Engineer: The target is segregation and condensation protein B from a Marinimicrobia bacterium, possibly just one domain of it.

Target sequence: MLSQTHRIVEALLFTAEEPLTEEQVRVSIGEEIDLTKVIDEIKNYYEKEGSPLTIKEVANGYRMVVRKEYDPWIRRLYQKRGQLHLTRSSLETLAIIAYKQPITKIEIDSIRGVNSDGPISSLLEKKLIEIKGRKQVPGRPLLYGTTKKFLEYFGLKSLNDLPDIKQIDEITQSALFDSDNKGK

Starting minibinder: DDDDDRVLALAMRLLEHAYEILREFIREEEEEEGVYDPEVRERRREVARLALFLTVVSSLLLRLFRRRRR

The two are predicted to dock like this:
Amino acid sequence: MLSQTHRIVEALLFTAEEPLTEEQVRVSIGEEIDLTKVIDEIKNYYEKEGSPLTIKEVANGYRMVVRKEYDPWIRRLYQKRGQLHLTRSSLETLAIIAYKQPITKIEIDSIRGVNSDGPISSLLEKKLIEIKGRKQVPGRPLLYGTTKKFLEYFGLKSLNDLPDIKQIDEITQSALFDSDNKGK
Amino acid sequence: DDDDDRVLALAMRLLEHAYEILREFIREEEEEEGVYDPEVRERRREVARLALFLTVVSSLLLRLFRRRRR
């Protein structure tokens, strides 16, 4: 069972936007406490109760965090909330669509090597991509492409103003290197 | 071999830089944090278009190297 002091420190950890320091706690409570001891006792209580929460020391302060084993659920939550910024996955997906449109999710996944459901959803929400129709193959999967908003952002009159696809093919061939060069 | 590792490392560094440029550019356009100087705005767009290009190139290179390492 945790004391009132432990509960106050717990509340400070929860609301703090930056790592909580011993100085900040002293100012808040109005007296000196052994913060390290209080933190350790809170951590032990969380562990005993099987809490998903713990406390991590960083940069001379403490931060309440979720235990690493729960990361998969947390990552999915961030994808669903429309994220404050486009993720690296979303930016990669946008670039692929810009250059390879009209394109299906399966084709995007093949290029990326990972699932693109989240990135596609985020880009649709920001109206940077849109559904362009369905591919004429079994299953009739959706085709994605960029929007007029995308063109306006990038100052493009048409997609033809993007760097040439041939430059991409040339770079791809260079990266593959003729394997015969190693024989020399 | 070592050349493949160097190309992979370069592609990953280019991709990281391109991501940061694109992320900031899209945020600025979305929030309309504009510079009204037409030349400055056009240069930002040029850099963003290059970052988009580098992103797709790096993604293709990384995909190709992963296939070769199968």

Analyst: All structures and binding effects here are model predictions, not experimental findings.

Engineer: The first trial mutates the binder with I26Q, E29L and F53A. What do those residues touch?

Analyst: In the binder's first helix, Ile26 meets the target's Leu86 and Leu128, and Glu29 its Tyr153. In the second, Phe53 covers the target's Tyr99, Pro163 and Ile168. The variant comes out far behind in the prediction. The binder shifts, Ala53 falls short of target Ile168, and binder Glu30 loses its salt bridge to target Lys126. These losses may matter, but no mutation can be singled out.

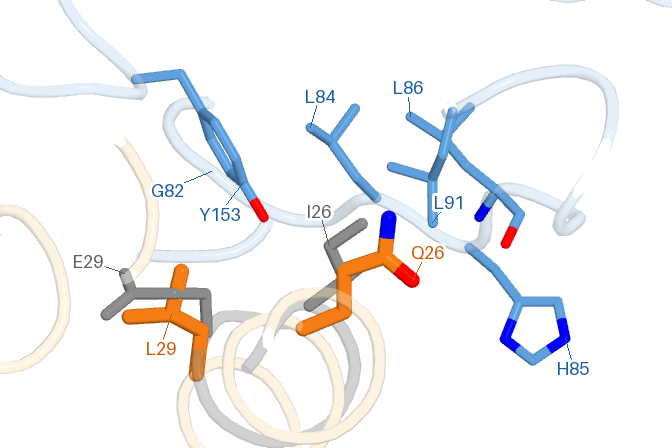
I26Q and E29L near target Leu84, Leu86 and Tyr153, with old side chains gray, new ones orange and target residues blue. Each close-up shows one of several predicted models, with close polar atoms joined by dashes; a bond that most other predictions lack is treated as absent in the text.

Engineer: What about pairing I26Q with R63D?

Analyst: Arg63, in the second helix, lies against the target's Ser110 and Ile111 and hydrogen-bonds to the Ser110 backbone. The prediction puts this pair far behind, with no reliable placement. A short, acidic aspartate probably cannot replace that bond, though Ile26 changes too.

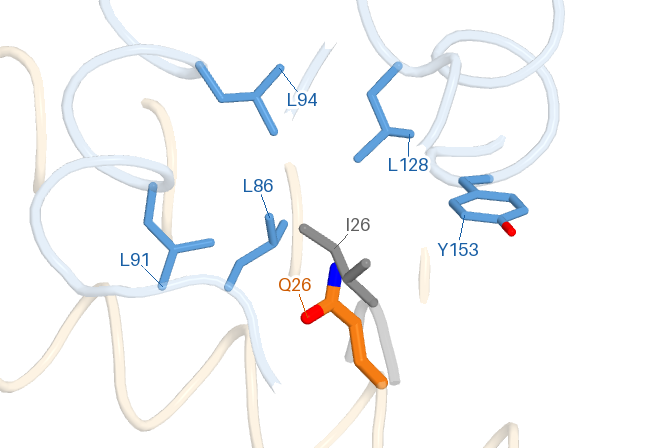
I26Q near target Leu86 and Leu128.

Engineer: And D4F, E16R and E30I?

Analyst: Asp4 has no lasting contact, while Glu16 and Glu30 form salt bridges with the target's Arg88 and Lys126. This one comes out behind. In a shifted pose, Ile30 finds target Leu84 and Tyr153, and Arg16 only grazes Arg88. Losing both bridges and bringing two positive charges together plausibly costs more than the new packing returns.

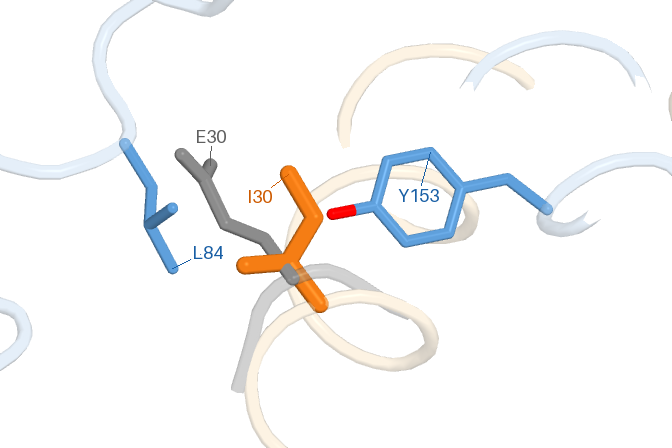
E30I beside target Leu84 and Tyr153.

Engineer: How does R23E with R45E fare?

Analyst: Arg23 rests on the target's His85. Arg45, in the second helix, hydrogen-bonds to the backbone of target Glu152 and Tyr153 and touches Phe154 and Gly155. The variant lands far behind in the prediction, without a trustworthy pose. Glutamate cannot donate hydrogen bonds to backbone carbonyls, which makes R45E a suspect.

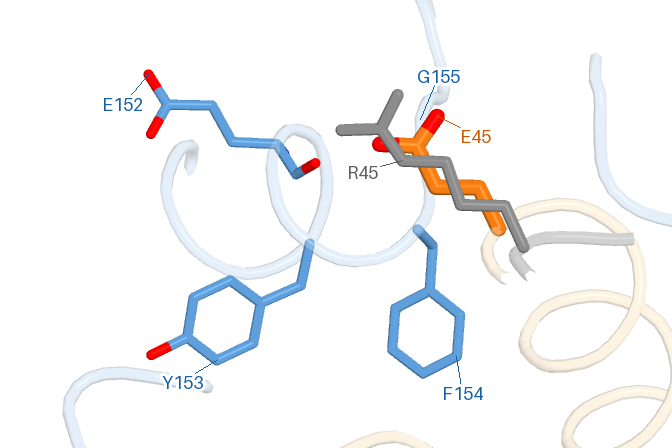
R45E beside target Glu152 through Gly155.

Engineer: Suppose we take E29F, L52S and R63Q.

Analyst: Besides Glu29 and Arg63, that changes Leu52, which sits among the target's Ala95, Tyr99 and Phe150. It also comes out far behind, and its placement is uncertain. A small, polar serine would leave that hydrophobic patch poorly filled, but the other mutations may contribute.

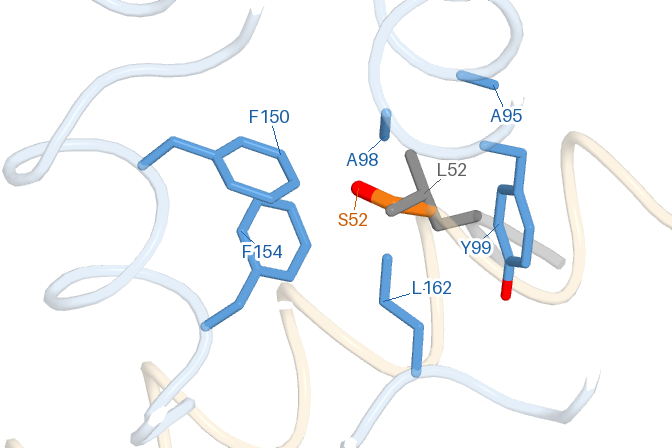
L52S among target Ala95, Tyr99 and Phe150.

Engineer: What happens with R45E, F53L and R63D?

Analyst: Both arginines bond to the target's backbone, and Phe53 lies between them, on target Tyr99. The prediction leaves the variant far behind, with no dependable pose. Losing two backbone anchors could explain that, so we learn little about leucine at 53.

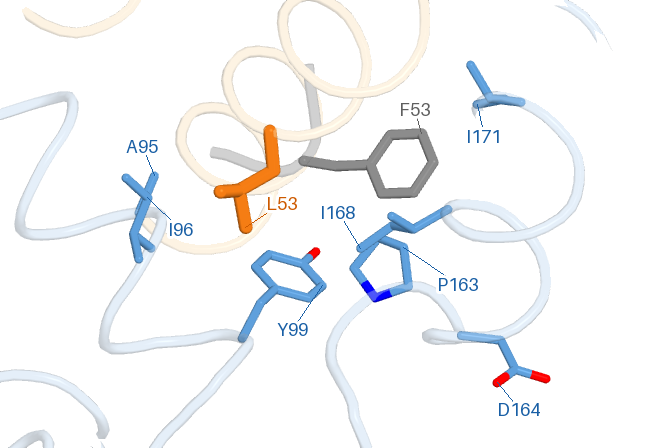
F53L near target Tyr99, Pro163 and Ile168.

Engineer: Then R45I with R68Y?

Analyst: Arg68, near the binder's end, has no persistent contact, so only Arg45 is an interface residue. The pair falls far behind and cannot be placed reliably. That points to position 45, where an isoleucine side chain offers no hydrogen bonds.

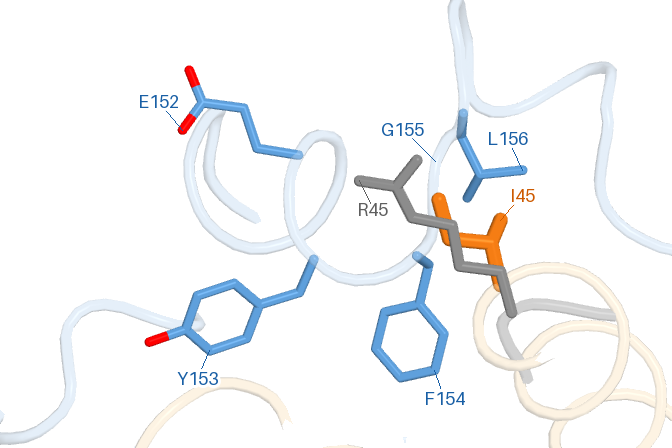
R45I near target Glu152, Tyr153 and Phe154.

Engineer: How about L22Q, S59D and R63L?

Analyst: Leu22 touches the target's Leu91 and Phe154, Ser59 hydrogen-bonds to its Glu92, and Arg63 holds its Ser110. This trial finishes far behind in the prediction, with no settled pose. Each mutation could hurt: Gln22 brings polarity to a greasy patch, Asp59 would face another acid, and Leu63 has no side-chain donor.

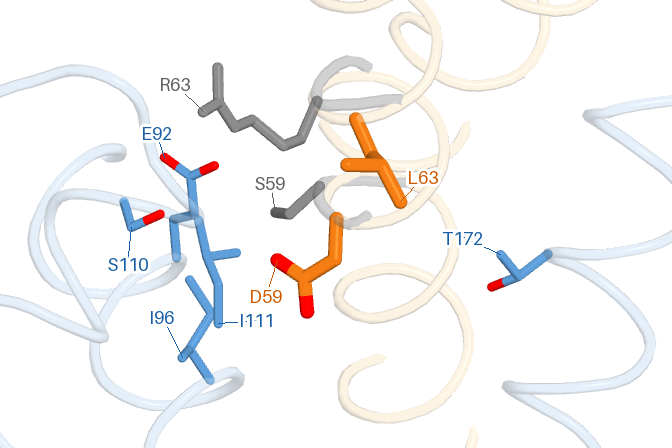
S59D and R63L near target Glu92, Ser110 and Ile111.

Engineer: And aromatics, with R45Y and R68F?

Analyst: Again Arg45 supplies the backbone bonds, while Arg68 has no steady partner. The result is far behind, with no credible placement. Tyrosine can donate a hydrogen bond, but its rigid ring probably cannot mimic arginine's flexible reach and multiple donors.

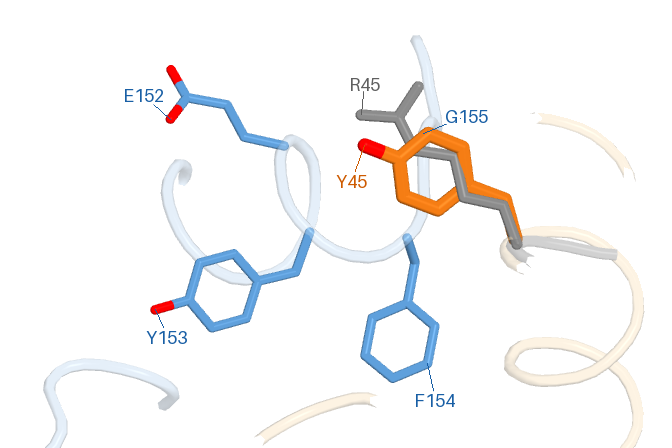
R45Y beside target Glu152 through Gly155.

Engineer: What do Y19L, F53A and L54M do?

Analyst: Tyr19 lies against the target's Arg88, Leu91 and Glu92, Phe53 against its Tyr99, Pro163 and Ile168, and Leu54 has no stable contact. The variant comes out far ahead in the prediction and becomes the parent sequence. Leu19 keeps the same partners, Ala53 keeps Tyr99 and Pro163, and Met54 stays clear. Binder Ile26 trades target Leu86 and Leu128 for Tyr153 and Phe154. Smaller side chains may let the helices seat better, but F53A also appeared in the first trial, so it cannot take the credit alone.

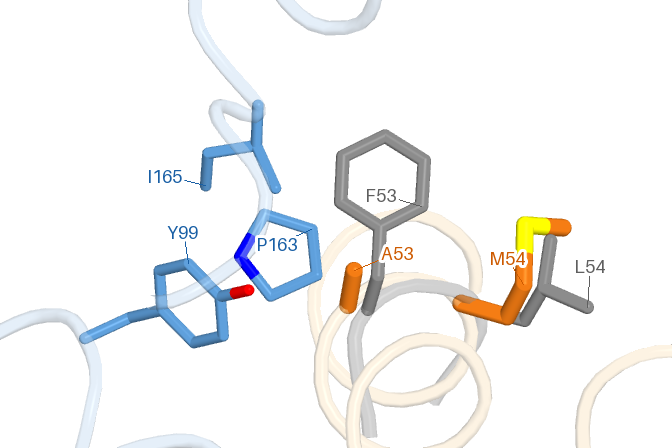
F53A and L54M near target Tyr99, Pro163 and Ile165.

Engineer: From that parent sequence, what about L22V and E32D?

Analyst: Leu22 contacts the target's Leu91 and Phe154, while Glu32, in the binder's loop, has no regular partner. The pair drops far behind. Val22 hardly reaches either target residue, and binder Ile26 loses Phe154 too. Valine is probably too short here, and it suits helices less well.

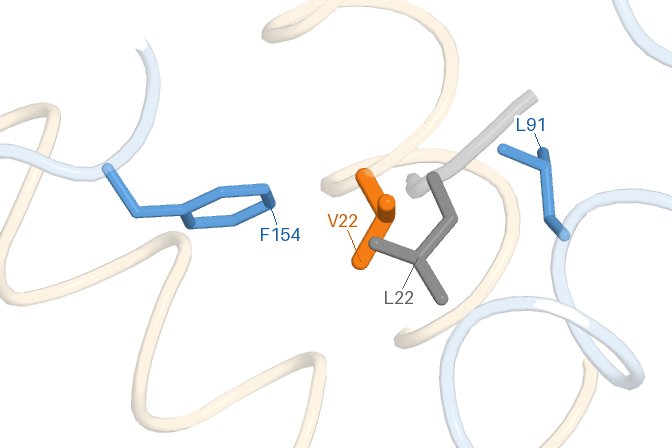
L22V beside target Leu91 and Phe154.

Engineer: And L15R with R23E?

Analyst: Leu15 only brushes the target's Glu92. Arg23 now touches target Leu91 and sits near the like charge of Arg88. This pair comes out ahead in the prediction and is the new parent sequence. Arg15 forms a salt bridge with Glu92, and Glu23 one with Arg88, so charge matching is the likely reason. The pose shifts too, moving binder Glu30 from target Lys126 to Gln83 and Leu84. R23E's earlier showing may therefore reflect its partner, R45E, or the different parent sequence.

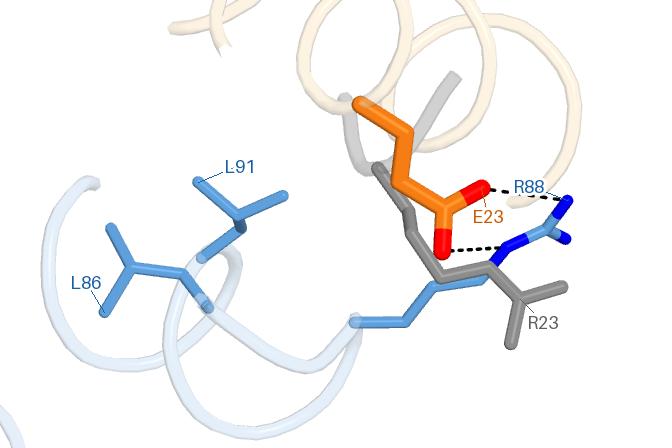
R23E near target Leu86, Arg88 and Leu91.

Engineer: What follows from R45E and R49Q?

Analyst: Arg45 still bonds to the backbone of target Glu152 and Tyr153. Arg49 bonds to that of target Phe154 and touches Leu156 and Pro163. The prediction places the variant behind. Gln49 preserves those contacts, whereas Glu45 exchanges its backbone bonds for a salt bridge with target Lys56, apparently a poor trade.

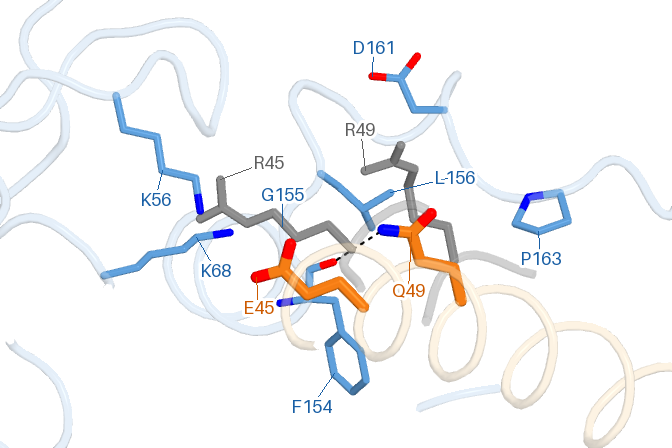
R49Q and R45E near target Lys56, Phe154 and Leu156.

Engineer: How do R49D and L60G compare?

Analyst: Arg49 holds that Phe154 backbone, and Leu60 rests on the target's Lys100 and Ile111. They come out far behind, without a convincing pose. Aspartate cannot donate the bond, and glycine removes packing and tends to loosen helices, so either could be responsible.

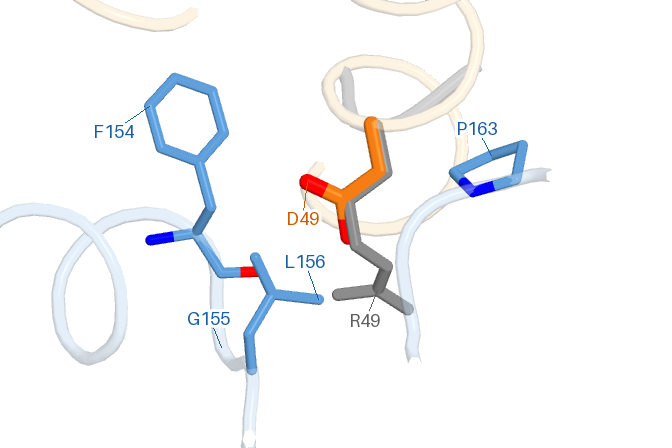
R49D near target Phe154, Leu156 and Pro163.

Engineer: What about A48E and L64V?

Analyst: Ala48 sits against the target's Phe154, and Leu64 against its Ala175 and Leu176. This variant ends far behind in the prediction, its position unresolved. Glutamate may crowd a charge against the ring, while valine may lack leucine's reach.

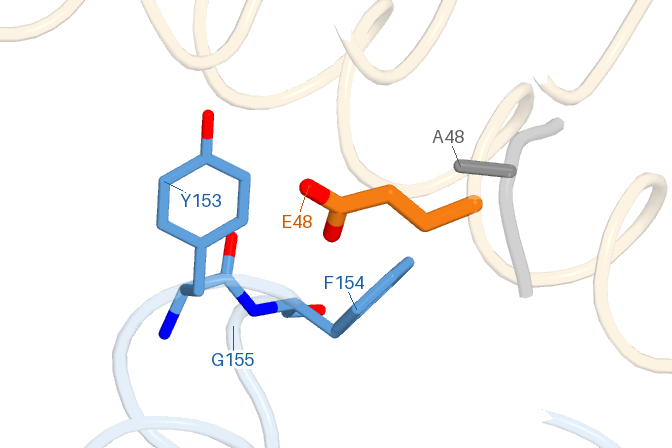
A48E beside target Tyr153, Phe154 and Gly155.

Engineer: Suppose I26Q is combined with R49Q.

Analyst: Ile26 now touches the target's Leu91 and Tyr153, and Arg49 has its Phe154 backbone bond. The variant comes out about level, so the parent sequence stays. Gln49 again keeps the bond, and Gln26 hydrogen-bonds to the backbone of target His85 and Leu86. Those gains may offset the bonds that binder Glu30 and Arg45 lose with target Tyr153.

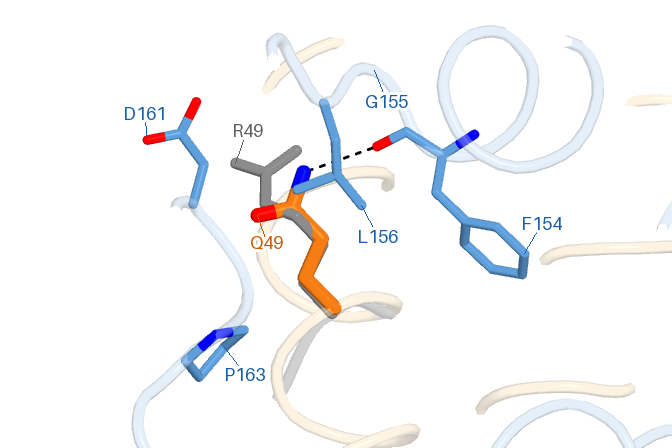
R49Q near target Phe154, Leu156 and Pro163.

Engineer: And E29L with T55I?

Analyst: Glu29 leans on the target's Tyr153, and Thr55 on its Glu92 and Ala95. The pair comes out behind. Both new residues keep those partners, but binder Phe25, Ile26 and Glu30 all lose hold of Tyr153. That may be the cost, though the contacts do not show which mutation causes it.

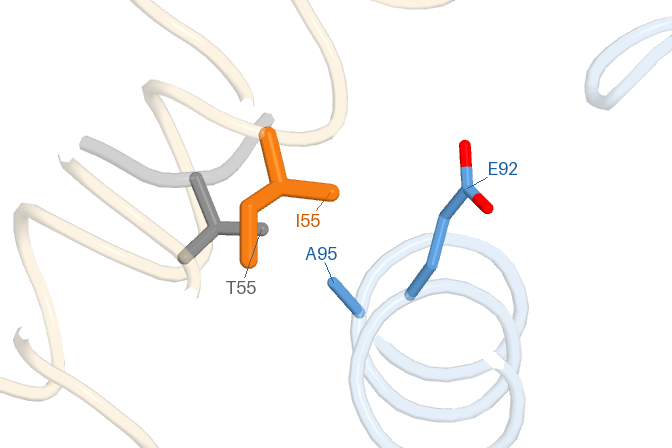
T55I beside target Glu92 and Ala95.

Engineer: Which design is best overall?

Analyst: The one carrying Y19L, F53A and L54M, then L15R and R23E. It comes out far ahead of the start in the prediction, with a confidently modelled interface.

Final sequence: DDDDDRVLALAMRLREHALEILEEFIREEEEEEGVYDPEVRERRREVARLALAMTVVSSLLLRLFRRRRR

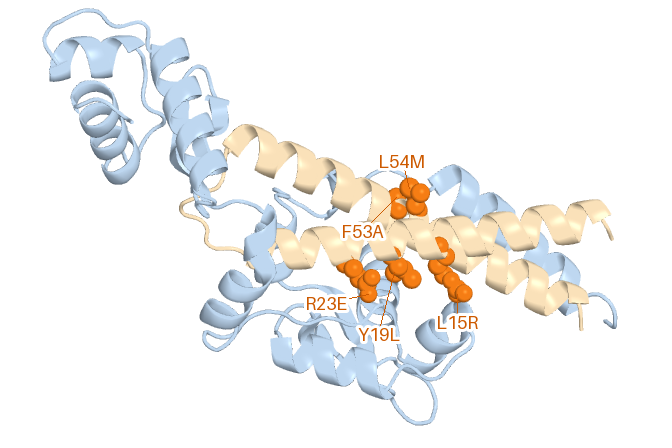
The final complex, with the target pale blue, the binder pale orange and side chains that differ from the start as orange spheres.

Engineer: So what does this target want from a binder?

Analyst: The predictions favor matched charges on the first helix: Arg15 facing the target's Glu92, and Glu16, Glu20 and Glu23 around its Arg88. They favor hydrophobic packing from binder Leu19 and Leu22 on target Leu91, and from Phe25, Ala48 and Leu52 around target Phe154. Binder Ala53 suffices against target Tyr99, with Leu60 and Leu64 extending the packing along the second helix.

They also favor hydrogen-bond donors: arginine at binder position 45, arginine or glutamine at 49, and serine at 59. Binder Arg63, Arg66 and Arg67 gather around target Ser110. The predictions count against replacing Arg45 or Arg63, shortening Leu22 or Leu52, adding acids at 48, 49 or 59, and putting positive charge beside target Arg88. Since mutations always come in groups, each preference remains an inference.